# An antibody Fv against a bacterial DUF4143 domain-containing protein

The target is a bacterial DUF4143 domain-containing protein, shown here as a sequence that may cover just one domain. The binder is an antibody Fv with heavy (HC) and light (LC) chains, numbered sequentially along each chain. The structures and binding effects below, however plausible, are computed and not measured.

Target: MDYASAEIDLILEFHGNEKWAIEIKHSSSPKISKGFYIASADIKPHQMFVVYSGSDQFSMGNDIKAISLMGLMHKIIEMDKD

Starting design: VH: EVQLQESGPSLVKPSQTLSLTCSVTGDSITLEDWSWIRKFPGNKLEYMGYIDSDGGTTYHPSLKSRISITRDTSKNQYYLQLNSVTTEDTATYYCASYDTDVWGAGTTVTVSS VL: DIVLTQSPATLSVTPGDSVSLSCRASQSVDKQLHWYQQKSHESPRLLIKYASIRDSGIPSRFSGSGSGTDFTLSINSVETEDFGMYFCQQSYDDPDTFGGGTKLEIK

Structure prediction before any mutation:
Amino acid sequence: MDYASAEIDLILEFHGNEKWAIEIKHSSSPKISKGFYIASADIKPHQMFVVYSGSDQFSMGNDIKAISLMGLMHKIIEMDKD
Amino acid sequence: EVQLQESGPSLVKPSQTLSLTCSVTGDSITLEDWSWIRKFPGNKLEYMGYIDSDGGTTYHPSLKSRISITRDTSKNQYYLQLNSVTTEDTATYYCASYDTDVWGAGTTVTVSS
Amino acid sequence: DIVLTQSPATLSVTPGDSVSLSCRASQSVDKQLHWYQQKSHESPRLLIKYASIRDSGIPSRFSGSGSGTDFTLSINSVETEDFGMYFCQQSYDDPDTFGGGTKLEIK
């Protein structure tokens, strides 16, 4: 009996121990993987994002945000300016 | 464009194993997670389980003792096996992407003597 | 299992009417509530994801609202092509579950 893998595609670390957990999806209609939830419970990131192929940013619940790659890059740039 | 197509028997006898194939075109099955969902007579839908991009599986607890979802990456197919079927397993079976934005056409399986 | 209760079971309307379909969860599912349409002899079609976000290609007459336990699918000015079954689904907790459906039929 196998369970879904518990892993995060990308973890970004910023100054002040700020961590972002990122799941990468090919879909324009992303759904949060159960493995992402499990791994995030251990890591306790400050921000959680699902990078997907659509252009909108929206809340997926549980403080997880769907975002485009460009939208994520903008947020990373704004974080560095602090 | 991703397309999914179910195939397998339309009639299975009680106590036998139901085996279905989902053929995926337009995407590699190793890049996404893939689900099996069934619809009973009376329009009740049940999420049976899924296989993730790494081959890990998650199953509905009521089916856990008799369900298996597997894949063959070289054929770009994934499979449902449901053991020890009863007439209560009569349903239309769908394969679908985990995100449930793409569904196959469905295949109706009747479990009867 | 999280139980999703849809009401009403059947809505009989005339094309051009506006309608609302209810889905209530037995516990909070936050925004992880999705709406599907299924017409006769077709597979389900995703309409609304994460309570309020229309899937690509879905007409603007469809909209969703809600969070937590109470959710609504609204259809502004029903068209003849909209008749069929509507299901909600939660993806908040395993196992994913579906509501029992609402049948939208012509009066």

The starting design straddles the target's loop from His26 to Ser33. HC CDR-H3 lies along this loop, while LC CDR-L3 aspartates form salt bridges with target Lys31 and Lys34. LC CDR-L1 and CDR-L2 cover a second patch, from target Phe58 to Asn62. Each step makes one or more swaps in the incumbent, the best design so far. Binder residues carry HC or LC, and all others belong to the target.

## The central loop and its flanks

Step 1 is HC Asp52Lys/HC Tyr98Trp/LC Tyr92Phe. HC Asp52 hydrogen-bonds to the Ser5 backbone, HC Tyr98 lies along Lys31 to Ser33 with backbone hydrogen bonds, and LC Tyr92 grazes Lys34 and Asn62. The predicted effect on binding is detrimental. No reliable pose emerges, so the cause is unclear.

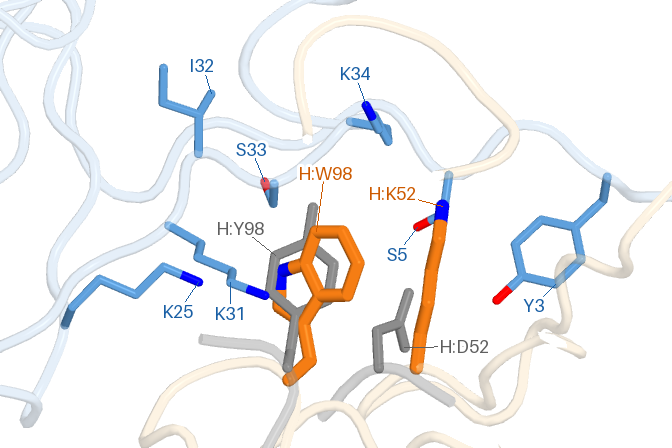
HC Tyr98Trp and HC Asp52Lys near Ser5 and Lys31 to Lys34, with old side chains gray, new ones orange and target residues blue. Here and below, any dashes link polar atoms that lie close in one sampled model; a bond that most other predictions lack is treated as absent in the text.

Step 2, HC Asp52Asn/LC Tyr50Leu, changes the Ser5 partner and a ring that rests on Phe58 and Met60 while hydrogen-bonding to the Pro30 backbone. Relative to the incumbent, the modelled interaction is weaker. The placement is uncertain, but leucine may cover that hydrophobic patch less well.

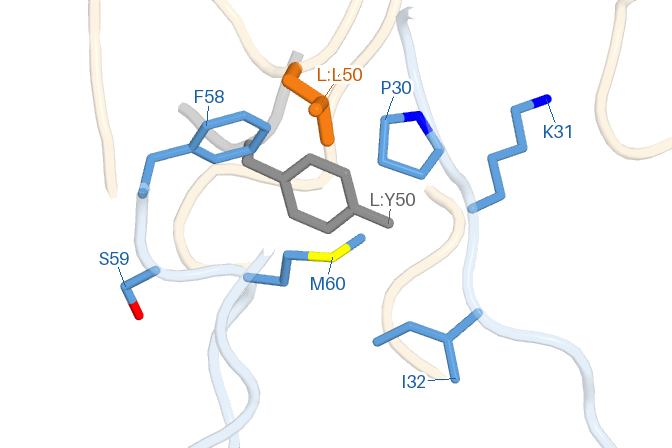
LC Tyr50Leu beside Pro30, Phe58 and Met60.

Step 3, LC Tyr50Thr/LC Ser91Arg, replaces the same ring and a serine that touches Lys31 and bonds through its backbone to Lys34. The model expects binding to fall sharply. It offers no dependable pose, though losing the ring and placing arginine beside lysines could both hurt.

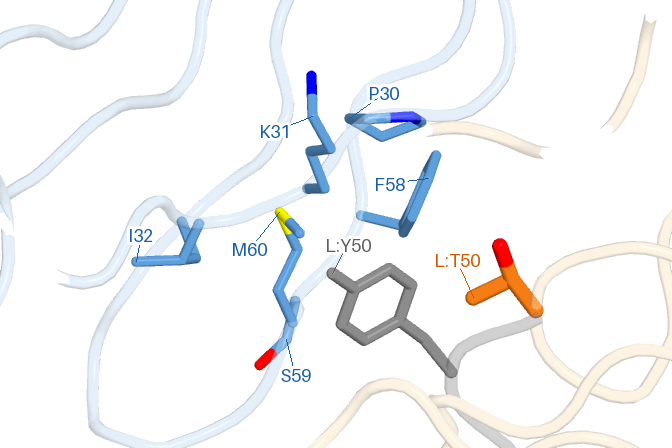
LC Tyr50Thr beside Pro30, Phe58 and Met60.

Step 4 is HC Asp52Asn/LC Asp93Glu/LC Asp96Gln. Besides the Ser5 partner, it alters LC Asp93, which brushes Lys34, and LC Asp96, which pairs with Lys31 and Lys34. Our model suggests that this hinders recognition. The pose is unresolved, but neutral glutamine cannot form those salt bridges.

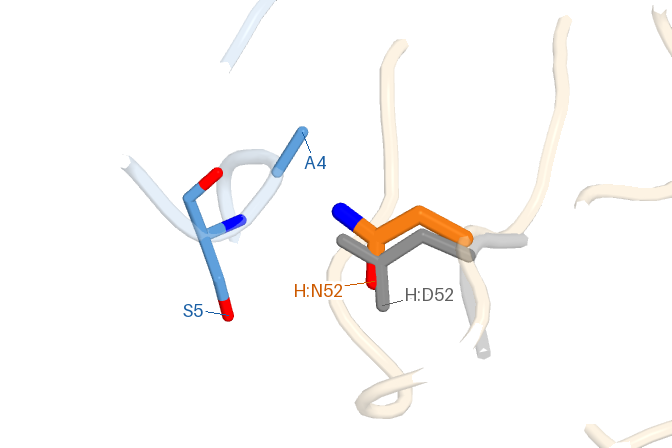
HC Asp52Asn near Ala4 and Ser5, with the variant laid onto the incumbent's pose.

Step 5, HC Tyr98Gly/LC Tyr50Phe/LC Asp55His, changes both the tyrosine on the central loop and the one on Phe58, along with an aspartate bonded to Ser29. The variant is expected to bind on par with the incumbent. LC Phe50 still covers Phe58 and Met60, and LC His55 keeps the Ser29 bond. HC Gly98 hardly reaches Lys31, and its neighbors lose hydrogen bonds to the loop. At LC 50, the ring seems to matter more than the hydroxyl.

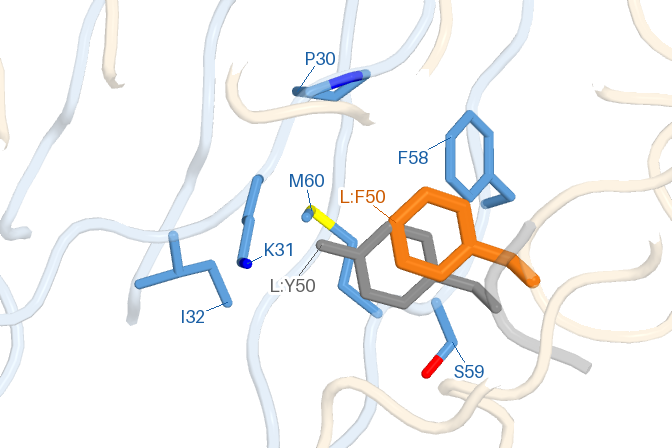
LC Tyr50Phe beside Pro30, Phe58 and Met60.

Step 6, HC Tyr98Leu/LC Asp55Asn/LC Asp96Ser, replaces residues touching Lys31 to Ser33, Ser29 and the lysine pair, respectively. The computed effect is strongly detrimental. No trustworthy pose results, although removing acids opposite a lysine-rich surface is a plausible cost.

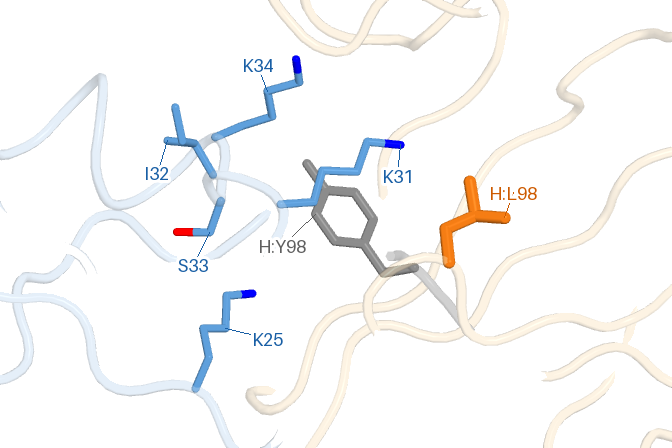
HC Tyr98Leu near Lys31, Ile32 and Ser33, with the variant laid onto the incumbent's pose.

## The light chain from Ser29 to Asn62

Step 7, LC Tyr92Gln, replaces a ring that only skims Lys34 and Asn62. The predicted interaction with the target becomes stronger, and this variant becomes the incumbent. LC Gln92 hydrogen-bonds to Asn62 and LC Gln32 gains a bond to the Met60 backbone, while LC Ser91 eases away from Lys31. A flexible amide probably suits this polar edge better than an underused ring.

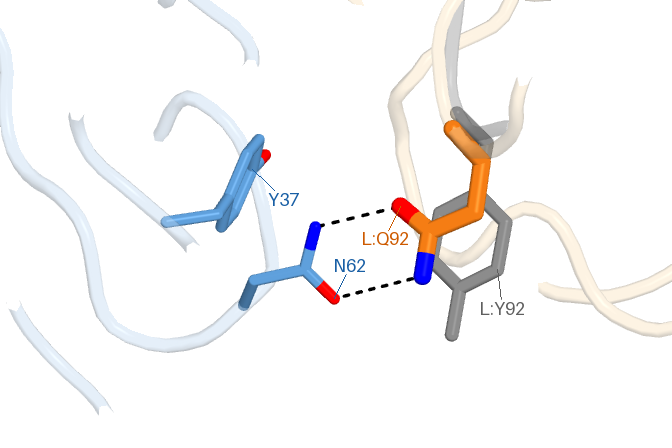
LC Tyr92Gln beside Tyr37 and Asn62.

Step 8, LC Lys49Thr, shortens a framework residue bonded to Ser29 and the Ser28 backbone. The model expects binding to hold. Threonine scarcely reaches Ser29, and CDR-H3 loses some loop contact. The lysine's bonds may add little over bonds to water. The swap is not kept.

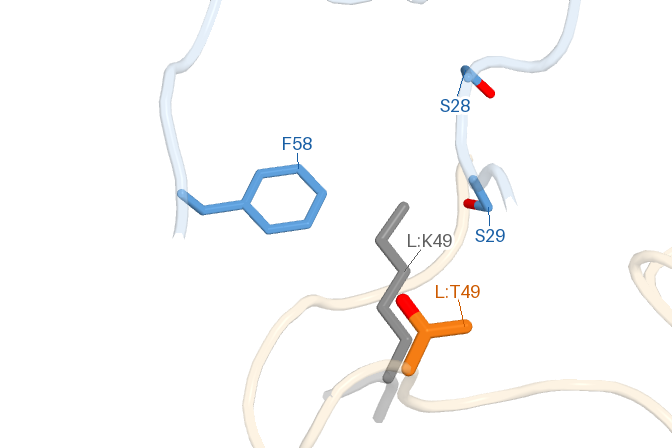
LC Lys49Thr near Ser28, Ser29 and Phe58.

Step 9 is LC Ile53Val/LC Asp55Ala/LC Ser91Tyr. The old residues respectively lean on Phe58, bond to Ser29, and lightly touch Lys31 and Lys34. Our model suggests poorer recognition. The pose is doubtful, but alanine cannot keep the Ser29 bond, and tyrosine may crowd the lysines.

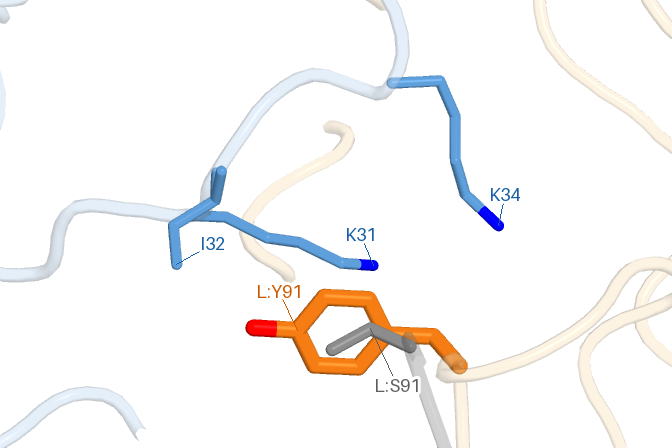
LC Ser91Tyr near Lys31, Ile32 and Lys34.

Step 10, LC Lys31Leu/LC Ile53Val, changes residues resting on Gly61 and Phe58. The variant is predicted to bind more strongly than the incumbent, and both swaps carry forward. LC Leu31 spans Ser59 and Gly61, while LC Val53 stays on Phe58. Elsewhere, LC Asp96 loses its bridge to Lys34 and HC Tyr98 leaves Ser33. Leucine may suit this uncharged strand better than lysine, though neither swap is tested alone.

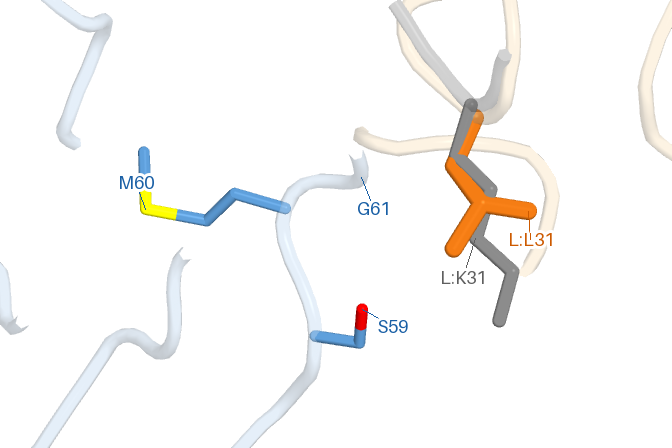
LC Lys31Leu beside Ser59, Met60 and Gly61.

## CDR-H3 and CDR-L3 around the target's Lys31

Step 11 is HC Tyr98Glu/LC Gln92Asn/LC Asp96Tyr. The old residues respectively engage Lys31 and Ile32, bond to Asn62, and pair with Lys31. The predicted effect is unfavorable. LC Asn92 keeps its bond, but HC Glu98 only grazes Lys31, LC Tyr96 only grazes Lys34, and HC contacts with His26 are lost. The missing salt bridge is a likely contributor.

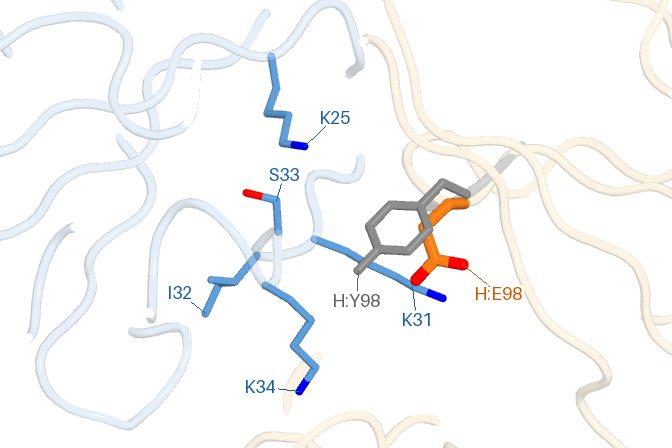
HC Tyr98Glu near Lys25, Lys31 and Ile32.

Step 12 is HC Tyr98Ala/HC Asp99Leu/HC Thr100Gly. HC Tyr98 engages Lys31 and Ile32. HC Asp99 pairs with Lys25, bonds to Ser27 and lies along Ser29 to Lys31, while HC Thr100 has no stable contact. Relative to the incumbent, the modelled interaction is much stronger, and all three swaps carry forward.

HC Ala98 touches Lys31, HC Leu99 rests on Ser29, and HC Gly100 has no lasting partner. Nearby, HC Asp33 now pairs with Lys25, HC Glu32 meets Ser27, and HC Tyr50 meets Lys31. CDR-H3 itself makes fewer contacts, so the gain may come from a better overall fit and from no longer confining an acid against the loop.

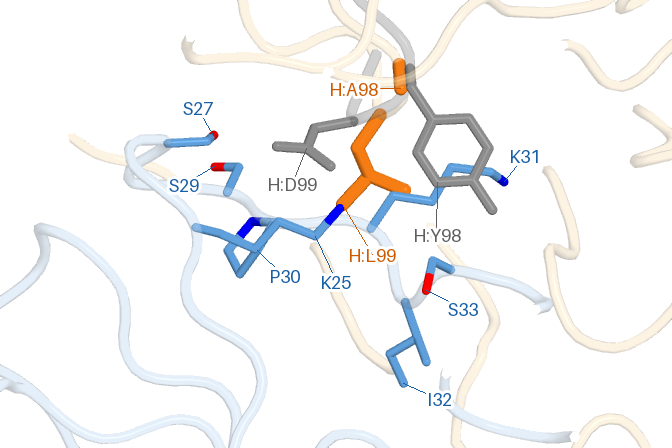
HC Asp99Leu and HC Tyr98Ala near Lys25, Ser27, Ser29 and Lys31.

Step 13, HC Asp101Glu/LC Gln92Phe, changes an acid resting on Ser29 and the amide bonded to Asn62. The model expects binding to fall. HC Glu101 adds bonds to Ser27 and Ser28, but LC Phe92 makes only glancing contact and LC Gln32 loses its bond to Tyr37. The losses around Asn62 probably outweigh the gains, consistent with step 7.

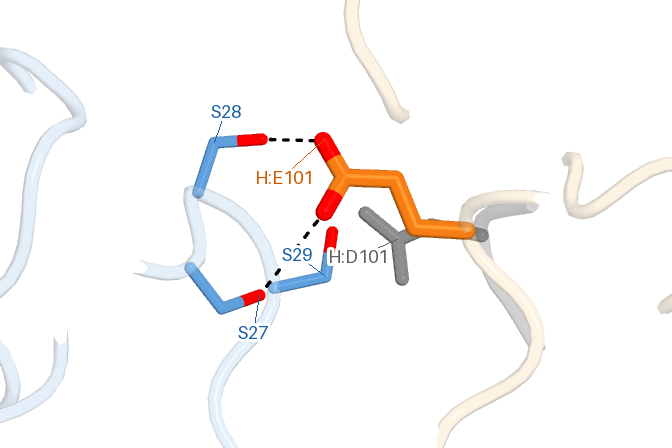
HC Asp101Glu beside Ser27, Ser28 and Ser29.

Step 14, HC Leu99Met, replaces the leucine on Ser29. Our model suggests that recognition is essentially unaffected. Methionine keeps that contact and also reaches Lys31, so either nonpolar side chain seems to serve. Leucine stays.

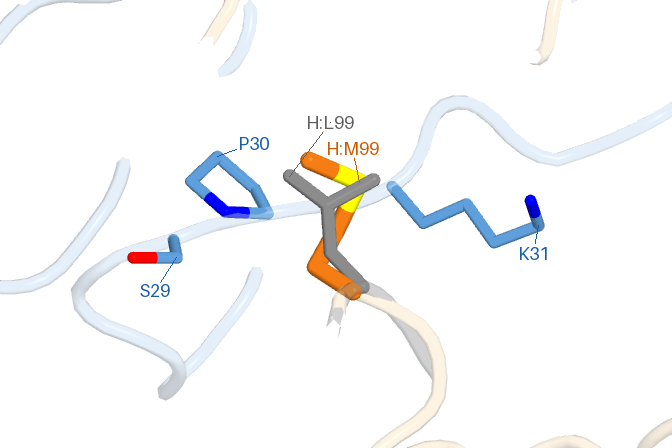
HC Leu99Met beside Ser29, Pro30 and Lys31.

## The Phe58 to Asn62 patch and the central loop

Step 15 is LC Asp30Asn/LC Tyr50Thr. The aspartate lies on Gly61 and Asn62 and bonds to the Asn62 backbone, while the tyrosine covers Phe58 and Met60 and bonds to Pro30. The variant is expected to bind far more weakly than the incumbent. LC Asn30 still bonds to Asn62, and LC Thr50 touches the hydrophobic patch without the Pro30 bond. The LC Gln32 bond to Tyr37 and the LC Asp94 bridge to Lys34 disappear. As in step 3, threonine may be too small to replace the ring.

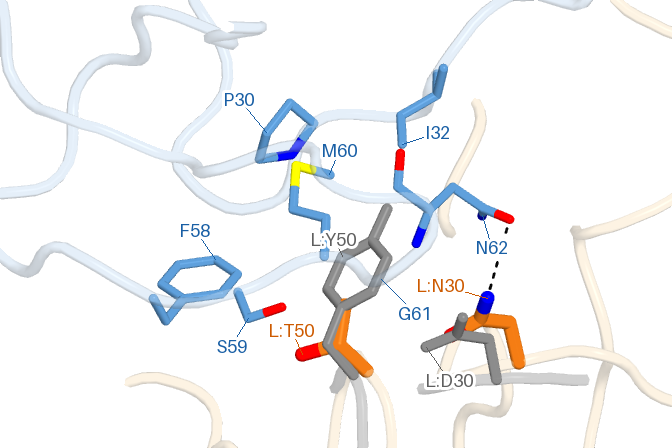
LC Tyr50Thr and LC Asp30Asn near Pro30, Phe58, Met60 and Asn62.

Step 16, HC Leu99Asp/LC Asp96Glu, changes the leucine on Ser29 and the acid paired with Lys31. The computed effect is strongly detrimental. HC Asp99 touches Ser29 and bonds to Ser27, and LC Glu96 keeps the salt bridge, so the contacts do not explain the drop. Stripping water from the restored aspartate may be costly, or glutamate may fit poorly.

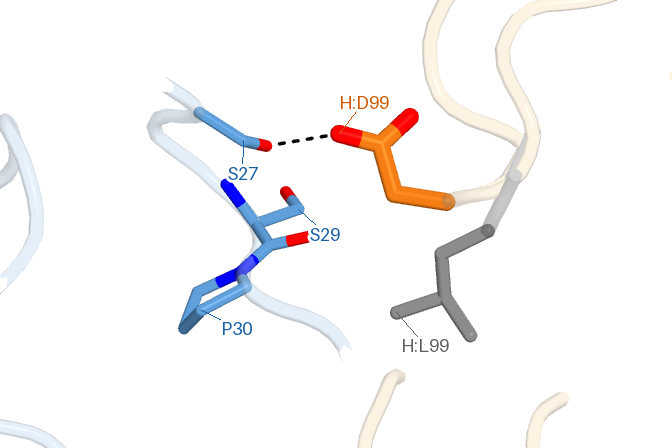
HC Leu99Asp beside Ser27, Ser29 and Pro30.

Step 17 is HC Thr58Val/HC Ala98Tyr/LC Gln32Phe. The threonine brushes Lys34, the alanine touches Lys31, and the glutamine bonds to Tyr37 and the Met60 backbone. The predicted interaction becomes much weaker. HC Val58 has no steady contact and HC Tyr98 stays on Lys31. LC Phe32 lies along Met60 to Asn62 but cannot make the glutamine's bonds. HC Asp33 gains a bridge to Lys31, while LC Asp96 loses its own and LC Gln92 lets go of Asn62. Disruption of the LC polar network is a likely cause.

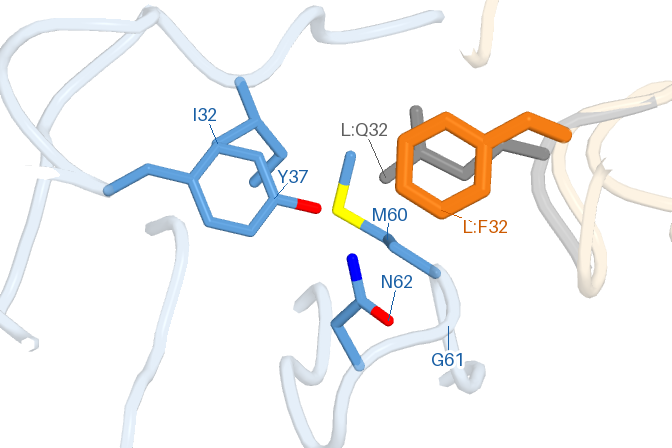
LC Gln32Phe near Tyr37, Met60, Gly61 and Asn62.

Step 18, HC Ala98Glu, replaces the small side chain on Lys31. The model expects binding to hold. Glutamate pairs with Lys25, bonds to the Lys31 backbone and touches Ser27 and Pro30. The cost of shedding water may cancel these gains, and alanine stays.

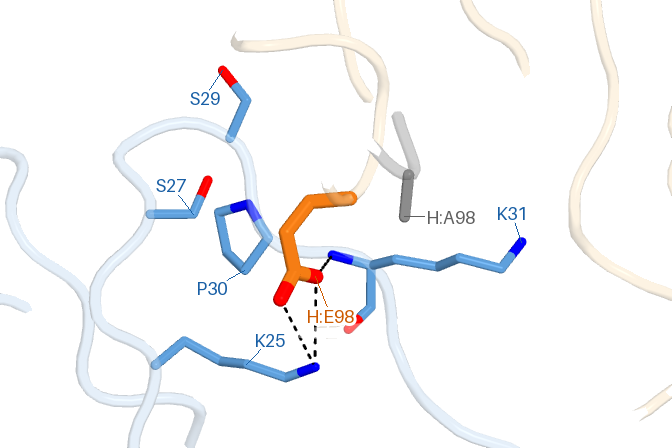
HC Ala98Glu among Lys25, Ser27, Pro30 and Lys31.

## What the target wants

The best design is the step 12 incumbent, carrying HC Tyr98Ala/HC Asp99Leu/HC Thr100Gly and LC Lys31Leu/LC Ile53Val/LC Tyr92Gln. It has a confidently modelled interface and is predicted to bind far better than the start.

Final design: VH: EVQLQESGPSLVKPSQTLSLTCSVTGDSITLEDWSWIRKFPGNKLEYMGYIDSDGGTTYHPSLKSRISITRDTSKNQYYLQLNSVTTEDTATYYCASALGDVWGAGTTVTVSS VL: DIVLTQSPATLSVTPGDSVSLSCRASQSVDLQLHWYQQKSHESPRLLIKYASVRDSGIPSRFSGSGSGTDFTLSINSVETEDFGMYFCQQSQDDPDTFGGGTKLEIK

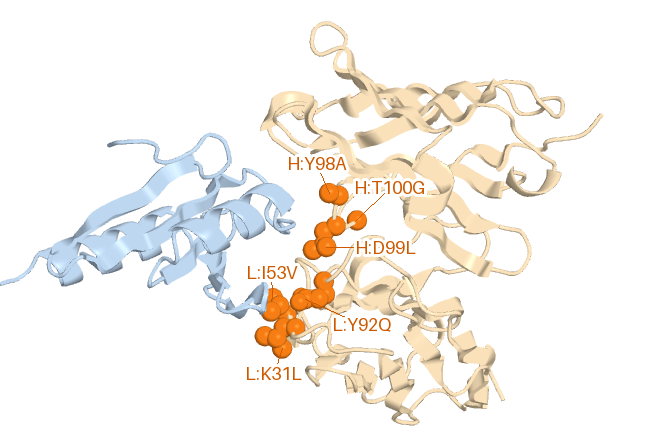
The whole final complex, with the target pale blue, the binder pale orange and side chains that differ from the start as orange spheres.

On the central loop, the predictions favor leucine or methionine at HC 99 against Ser29, in a CDR-H3 with alanine or glutamate at HC 98 and glycine at HC 100. The target's lysines are met by acids outside that CDR: HC Asp33 for Lys25, LC Asp96 for Lys31 and LC Asp94 for Lys34.

On the second patch, they favor an aromatic ring at LC 50 over Phe58 and Met60, flanked by aliphatic side chains at LC 31 and LC 53. The polar edge appears to want hydrogen-bonding partners, with glutamines at LC 32 and LC 92 serving Tyr37, the Met60 backbone and Asn62.

The predictions argue against losing the LC 50 ring, replacing LC Asp96, putting aromatics at LC 32 or LC 92, and returning aspartate to HC 99. Most of that evidence comes from combined swaps, so individual blame is uncertain. Extra contacts alone do not reliably improve predicted binding.